User: The target is a bacterial non-heme iron oxygenase ferredoxin subunit.

Target sequence: MEDFERVAAKEDLPPGESLLVELDGIRIAVFNLDGEFYAIEDVCTHDGGPLVEGQILDGGQVECPRHGARFDIRTGEALSMPAFEPTPSYEVQVEDGDIYVEKPF

Starting nanobody, numbered sequentially: EVQLVESGGGLVQTGDSLRLSCAASGSTSDIQIWAWFRQAPGKQRELVARVLNSGIIFYADFAKVRFTISRDTAKQTVYLQMSSLRPEDTAVYYCAVLAPGLKYWGQGTQVTVSS

A model of the two together, with the target as the first chain:
Amino acid sequence: MEDFERVAAKEDLPPGESLLVELDGIRIAVFNLDGEFYAIEDVCTHDGGPLVEGQILDGGQVECPRHGARFDIRTGEALSMPAFEPTPSYEVQVEDGDIYVEKPF
Amino acid sequence: EVQLVESGGGLVQTGDSLRLSCAASGSTSDIQIWAWFRQAPGKQRELVARVLNSGIIFYADFAKVRFTISRDTAKQTVYLQMSSLRPEDTAVYYCAVLAPGLKYWGQGTQVTVSS
Repeated sequence: MEDFERVAAKEDLPPGESLLVELDGIRIAVFNLDGEFYAIEDVCTHDGGPLVEGQILDGGQVECPRHGARFDIRTGEALSMPAFEPTPSYEVQVEDGDIYVEKPF
Repeated sequence: EVQLVESGGGLVQTGDSLRLSCAASGSTSDIQIWAWFRQAPGKQRELVARVLNSGIIFYADFAKVRFTISRDTAKQTVYLQMSSLRPEDTAVYYCAVLAPGLKYWGQGTQVTVSS
């Protein structure tokens, strides 16, 4: 995978948990939702708050800890006020028990 | 498809200021991140600054005090205002943009800071 970087072993990110990584100077939150892996930029588009510190809610949402904006973990879409712009999302692949995330640049 | 053209590089002296510009043309509506990178000879390319479509800005630690990124949405242009330049800022500076599933790079503009 030329455009991907290994970020963790799959066993090191159990279901319901998240991991912060940095690729190309960009903070990316990687989530395990029931055995499926997703990555969104660790930024609330309302005010820049860190999404990896937020609550993971039912239905695959994360709530920014600052003003409670909710984002879709799978797509990065803003789901509630005060955010209305998506946060960037990145592809994730699992190969041979390792998690790989698409490099932003 | 997006084309990026950087300008504003050159030879300056320590302590000088310089403003880099990057004009985007083509299919720019899906751009999510506008960024400046730099690459000094023999070093890896490194992020300098970026701005998201939402307006949120990030800087590398070395750039936080001396550099300012800004964007003119009407012109689809991103700028890097560099002040208090030092010889270690000597590099090729690249404009880059990220859209869903796609990334584009400019050709680079040389900045040389003499002592």

All structures and binding effects here are model predictions, and experiments might show otherwise.

In the binder's CDR3, Ala96 and Lys103 pack on target Phe105, and the lysine hydrogen-bonds to the backbone of the target's own Lys103. Is A96I+K103I an improvement or a regression?

Expert: A large predicted regression, with no reliable binding pose. Crowding at Phe105 or losing the hydrogen bond could be responsible.

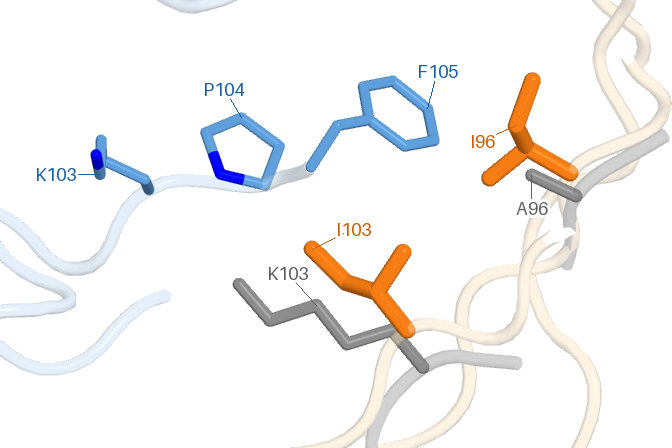
A96I+K103I beside target Lys103, Pro104 and Phe105, with old side chains gray, new ones orange and target residues blue. In every panel, a dashed line is a polar contact in that particular model; only those that persist from model to model count as bonds in the text.

User: Leu52 in CDR2 grazes target Glu41, Val43 and Pro88. Does L52V improve on the parent?

Expert: No, it is predicted to be a big step backward. Valine grazes only Glu41, although binder Ser54 gains a hydrogen bond to Thr45's backbone. Leucine's longer reach may matter more than its light contacts suggest.

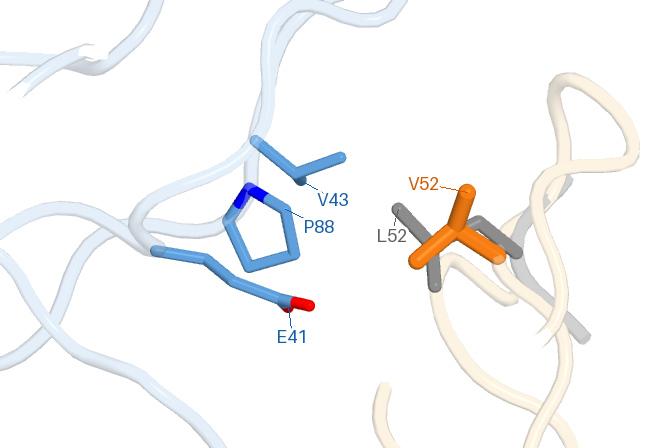
L52V with target Glu41, Val43 and Pro88.

User: Phe58 in CDR2 packs on target Val43, while Pro100 in CDR3 has no lasting contact. Any binding benefit from F58R+P100K?

Expert: Yes, a predicted benefit, and this becomes the parent. Arg58 forms a salt bridge with Glu22, hydrogen-bonds to Gly25's backbone and lies against Arg27 despite their like charges. Lys100 finds no steady partner, so the arginine seems the likelier contributor.

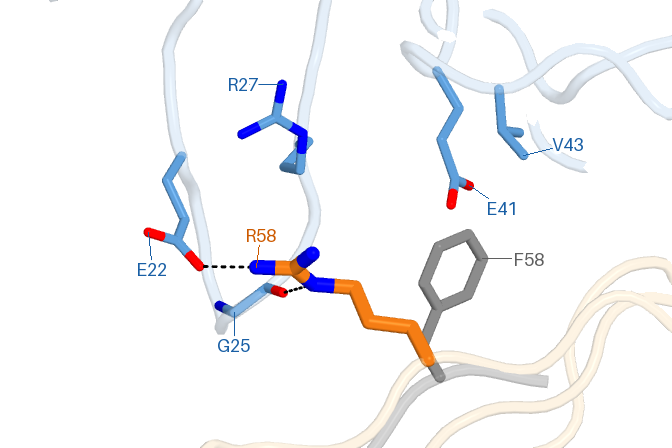
F58R with target Glu22, Gly25, Arg27 and Val43.

User: Ile33 in CDR1 sits against target Pro88 and Phe105, and Ile56 in CDR2 against Thr45, Asp47 and Gly48. Is I33Y+I56F better or worse?

Expert: Far worse in the prediction, which yields no dependable pose. One or both rings may be too bulky.

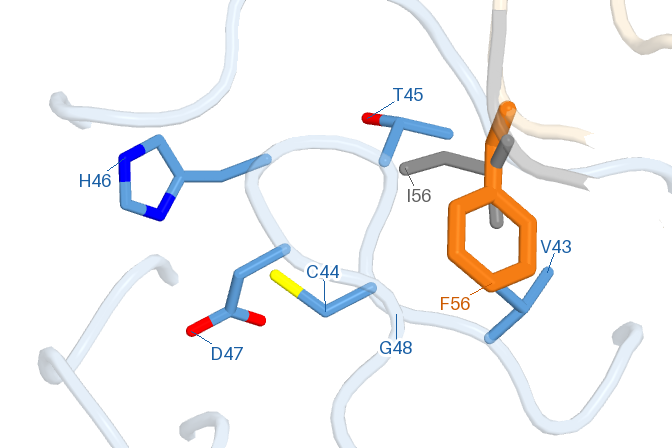
I56F with target Thr45, Asp47 and Gly48.

User: Ser54 in CDR2 touches target Thr45 and Glu85, and Leu102 in CDR3 has no steady contact. Is S54A+L102N an improvement?

Expert: Yes, a predicted improvement, and both mutations are kept. Ala54 retains serine's neighbors, and Asn102 still has no stable partner. The contacts don't explain the gain.

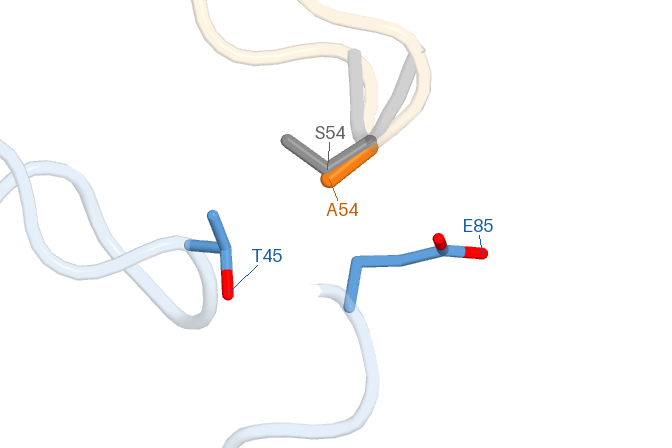
S54A with target Thr45 and Glu85.

User: Gly101 in CDR3 just brushes target Glu102. Any benefit from G101R?

Expert: No predicted benefit or harm, so the parent stays. Arg101 packs against Glu91 and forms a salt bridge with it, but the cost of shedding water and ordering a long side chain may cancel the attraction.

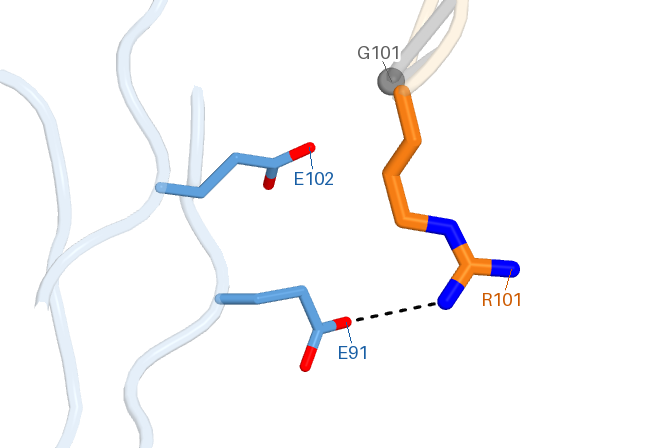
G101R with target Glu91 and Glu102.

User: Arg58 engages target Glu22, Gly25 and Arg27, while Leu98 in CDR3 packs on Tyr90 and Phe105. Is R58Y+L98I a gain or a loss?

Expert: A large predicted loss. Tyr58 only rests on Gly25, and Ile98 keeps only Phe105. Binder Phe37, Arg50 and Leu52 also lose packing. Removing arginine's charge is a plausible cause, though isoleucine's branching could contribute.

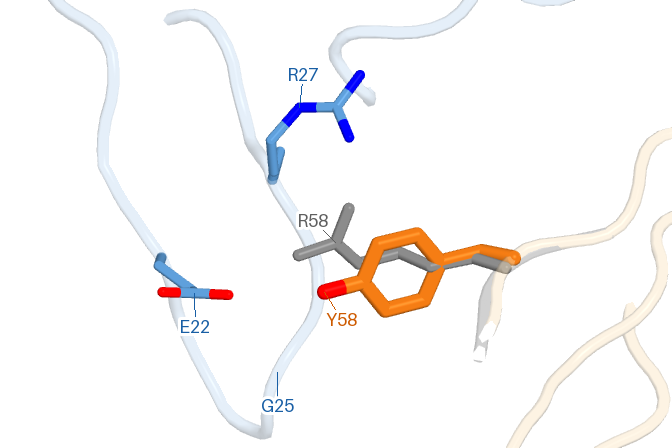
R58Y with target Glu22, Gly25 and Arg27.

User: Ile33 and Ala96 both touch target Phe105, and Ile33 also meets Pro88. Does I33W+A96Y beat the parent?

Expert: No, predicted binding falls sharply. Trp33 meets Pro88 and Tyr90 but leaves Phe105, which Tyr96 still touches. Binder Leu52 and Ile56 lose Val43, and Phe37 loses Asp24, suggesting that the rings shift the binder's seating.

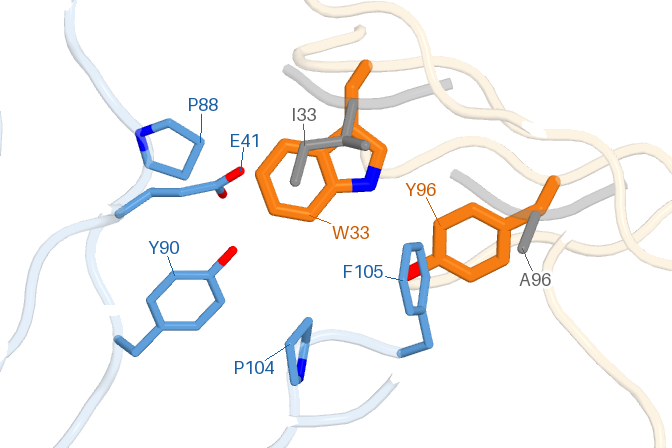
I33W+A96Y with target Pro88, Tyr90 and Phe105.

User: Arg50 in CDR2 packs on target Ile26 and forms a salt bridge with Glu41, while Ala54 touches Thr45 and Glu85. Any benefit from R50K+A54P?

Expert: None, it is a predicted liability. Both new residues keep those contacts, but binder Arg58 trades Glu22 and Gly25 for Gly48's backbone. Lysine's different geometry or proline's rigidity may rearrange CDR2.

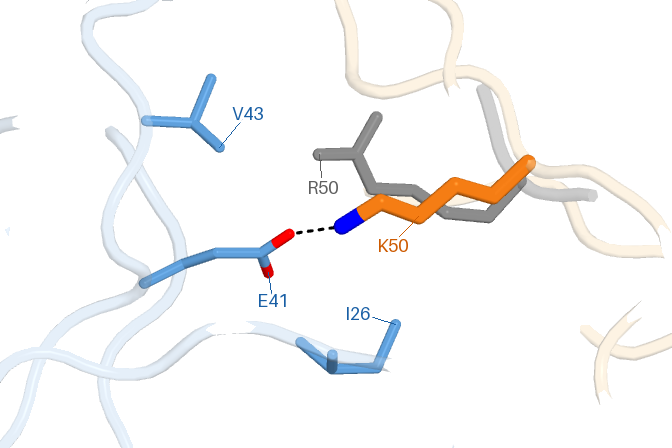
R50K with target Ile26, Glu41 and Val43.

User: Leu98 lies against target Tyr90 and Phe105. Is L98A an improvement or a regression?

Expert: A predicted improvement, making this the new parent. Ala98 gives up Tyr90 and keeps Phe105. A smaller side chain may let the target's ring settle more comfortably. Losing Tyr90 is therefore unlikely to explain the R58Y+L98I result.

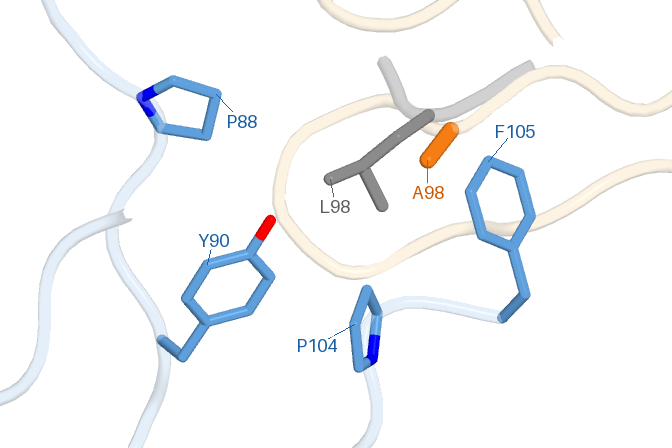
L98A with target Tyr90 and Phe105.

User: Ala35 in CDR1 also contacts target Phe105. Is A35M a step forward?

Expert: No, a big predicted step backward, without a credible pose. Methionine probably takes up the space Phe105 needs.

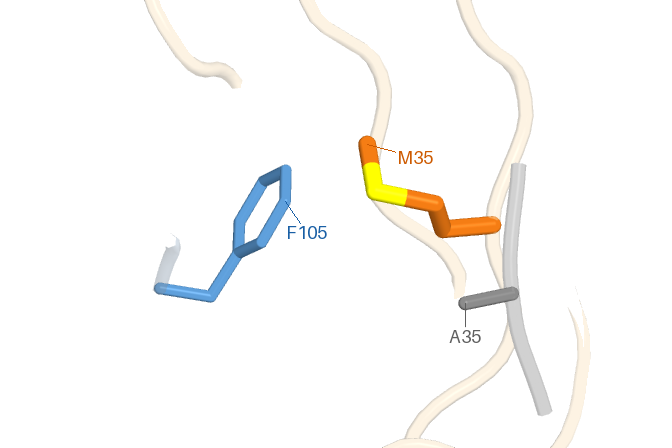
A35M with target Phe105.

User: In this parent, Arg58 rests against target Arg27, and Lys100 hydrogen-bonds to Ser89's side chain and backbone. Any benefit from restoring the original residues with R58F+K100P?

Expert: None, the predicted cost is large. Phe58 returns to Val43, and Pro100 only skims Ser89, Glu91 and Glu102. Hydrogen bonds appear elsewhere, but binder Phe37, Leu47 and Ile56 lose packing. Either reversion could be responsible.

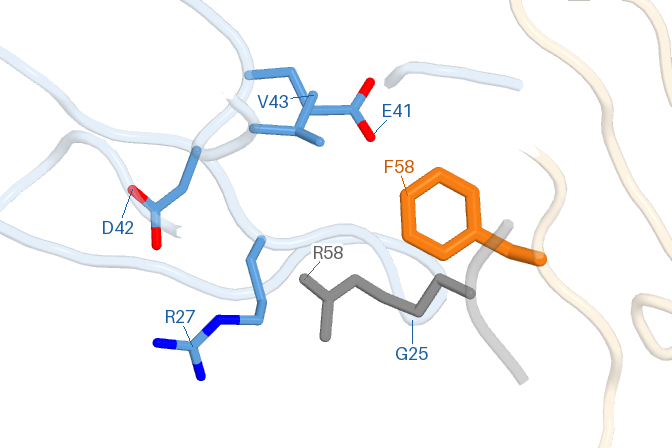
R58F with target Arg27 and Val43.

User: Ile33 contacts target Pro88 and Phe105. Binder Lys103 packs on Pro104 and Phe105 and bonds to target Lys103's backbone. Is I33N+K103W better or worse?

Expert: Much worse as modelled, with no trustworthy pose. Asparagine brings polarity to a hydrophobic patch, and tryptophan lacks lysine's flexible, charged tip. Either might disrupt the fit.

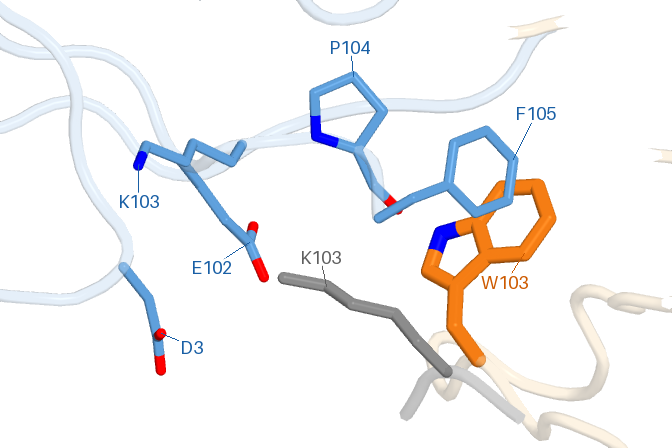
K103W with target Lys103, Pro104 and Phe105.

User: Leu52 now packs on target Pro88, and Arg58 on Arg27. Does L52V+R58M improve on the parent?

Expert: No, predicted binding is far poorer. Val52 keeps Pro88, Met58 only grazes Gly25 and Ile26, and binder Phe37 loses Asp24. L52V was already very costly alone, so methionine's share is uncertain.

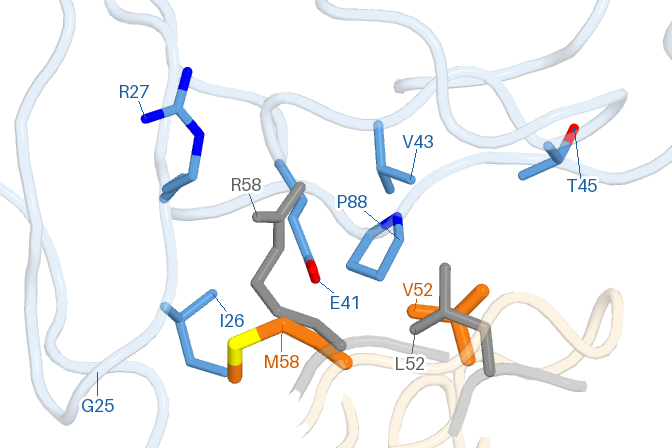
L52V+R58M with target Gly25, Ile26, Arg27 and Pro88.

User: Lys100 hydrogen-bonds to target Ser89, while Gly101 has no persistent contact. Any benefit from K100P+G101R?

Expert: No benefit and no harm is predicted, so the parent stays. Pro100 loses Ser89, and Arg101 again pairs with Glu91. Since G101R alone was neutral earlier, Lys100 looks dispensable, which points to Arg58 as the main loss in R58F+K100P.

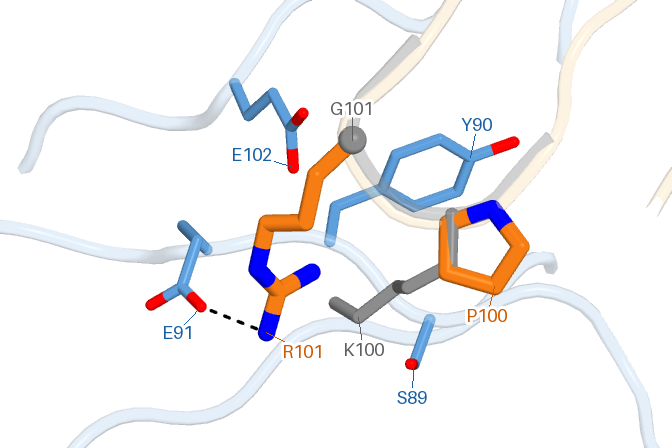
K100P+G101R with target Ser89 and Glu91.

User: Ile33 packs on target Pro88 and Phe105, and Arg50 touches Ile26 and pairs with Glu41. Is I33L+R50Q an improvement or a regression?

Expert: A predicted regression. Leu33 keeps only Phe105, and Gln50 makes a hydrogen bond to Glu41 in place of the salt bridge. Binder Gln32 and Leu52 also leave Pro88, while Arg58 moves toward Asp42, Val43 and Gly48. Both the lost charge and the lost Pro88 packing could matter.

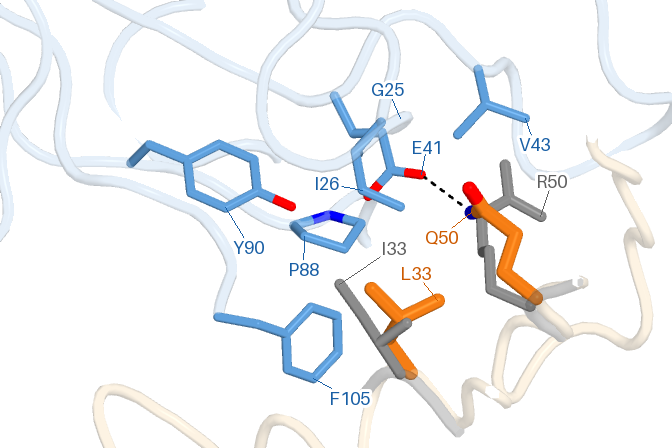
I33L+R50Q with target Ile26, Glu41, Pro88 and Phe105.

User: Binder Lys100 bonds to target Ser89, and binder Lys103 holds the target's tail, from Lys103 to Phe105. Is K100Y+K103F an improvement?

Expert: No, a large predicted setback, with no convincing pose. Every design replacing binder Lys103 loses its pose, making that position the stronger suspect, though it never changes alone.

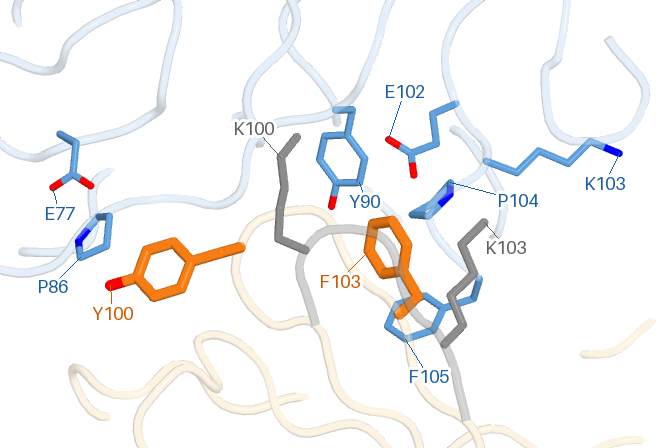
K100Y+K103F with target Tyr90, Lys103, Pro104 and Phe105.

User: Which design is best overall?

Expert: The one carrying S54A+F58R+L98A+P100K+L102N. It has a confidently modelled interface and is predicted to bind far better than the start.

Final sequence: EVQLVESGGGLVQTGDSLRLSCAASGSTSDIQIWAWFRQAPGKQRELVARVLNAGIIRYADFAKVRFTISRDTAKQTVYLQMSSLRPEDTAVYYCAVAAKGNKYWGQGTQVTVSS

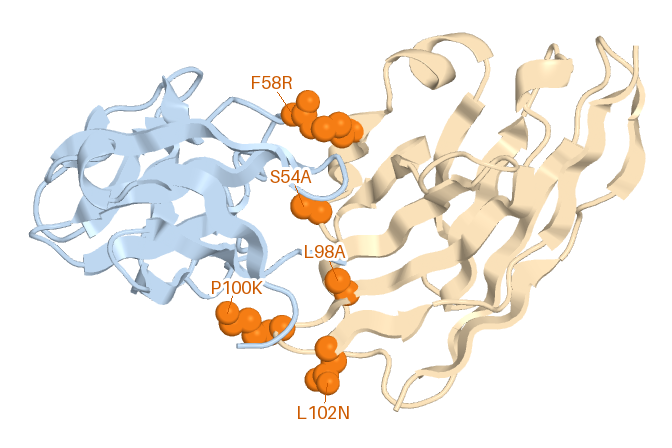
The final complex, with the target pale blue, the binder pale orange and side chains that differ from the start as orange spheres.

User: What does this target want from a binder?

Expert: The predictions favor room for the target's terminal Phe105, lined by small alanines at binder positions 35, 96 and 98, with Ile33, Phe37 and Trp105 supplying hydrophobic surface. Binder Lys103 borders this pocket and hydrogen-bonds to the target's backbone.

In CDR2, they favor Arg50 against target Glu41, Leu52 by Pro88, and compact Ala54 and Ile56 against Thr45. They also favor Arg58, plausibly because it suits this acidic target, although its partners shift and its Glu22 salt bridge is absent from the final model. Much of this evidence comes from paired mutations.

They disfavor added bulk around Phe105, valine at 52, and designs that replace binder Arg50, Arg58 or Lys103. Positions 100 and 101 appear more tolerant, but adding a salt bridge to target Glu91 brings no predicted gain.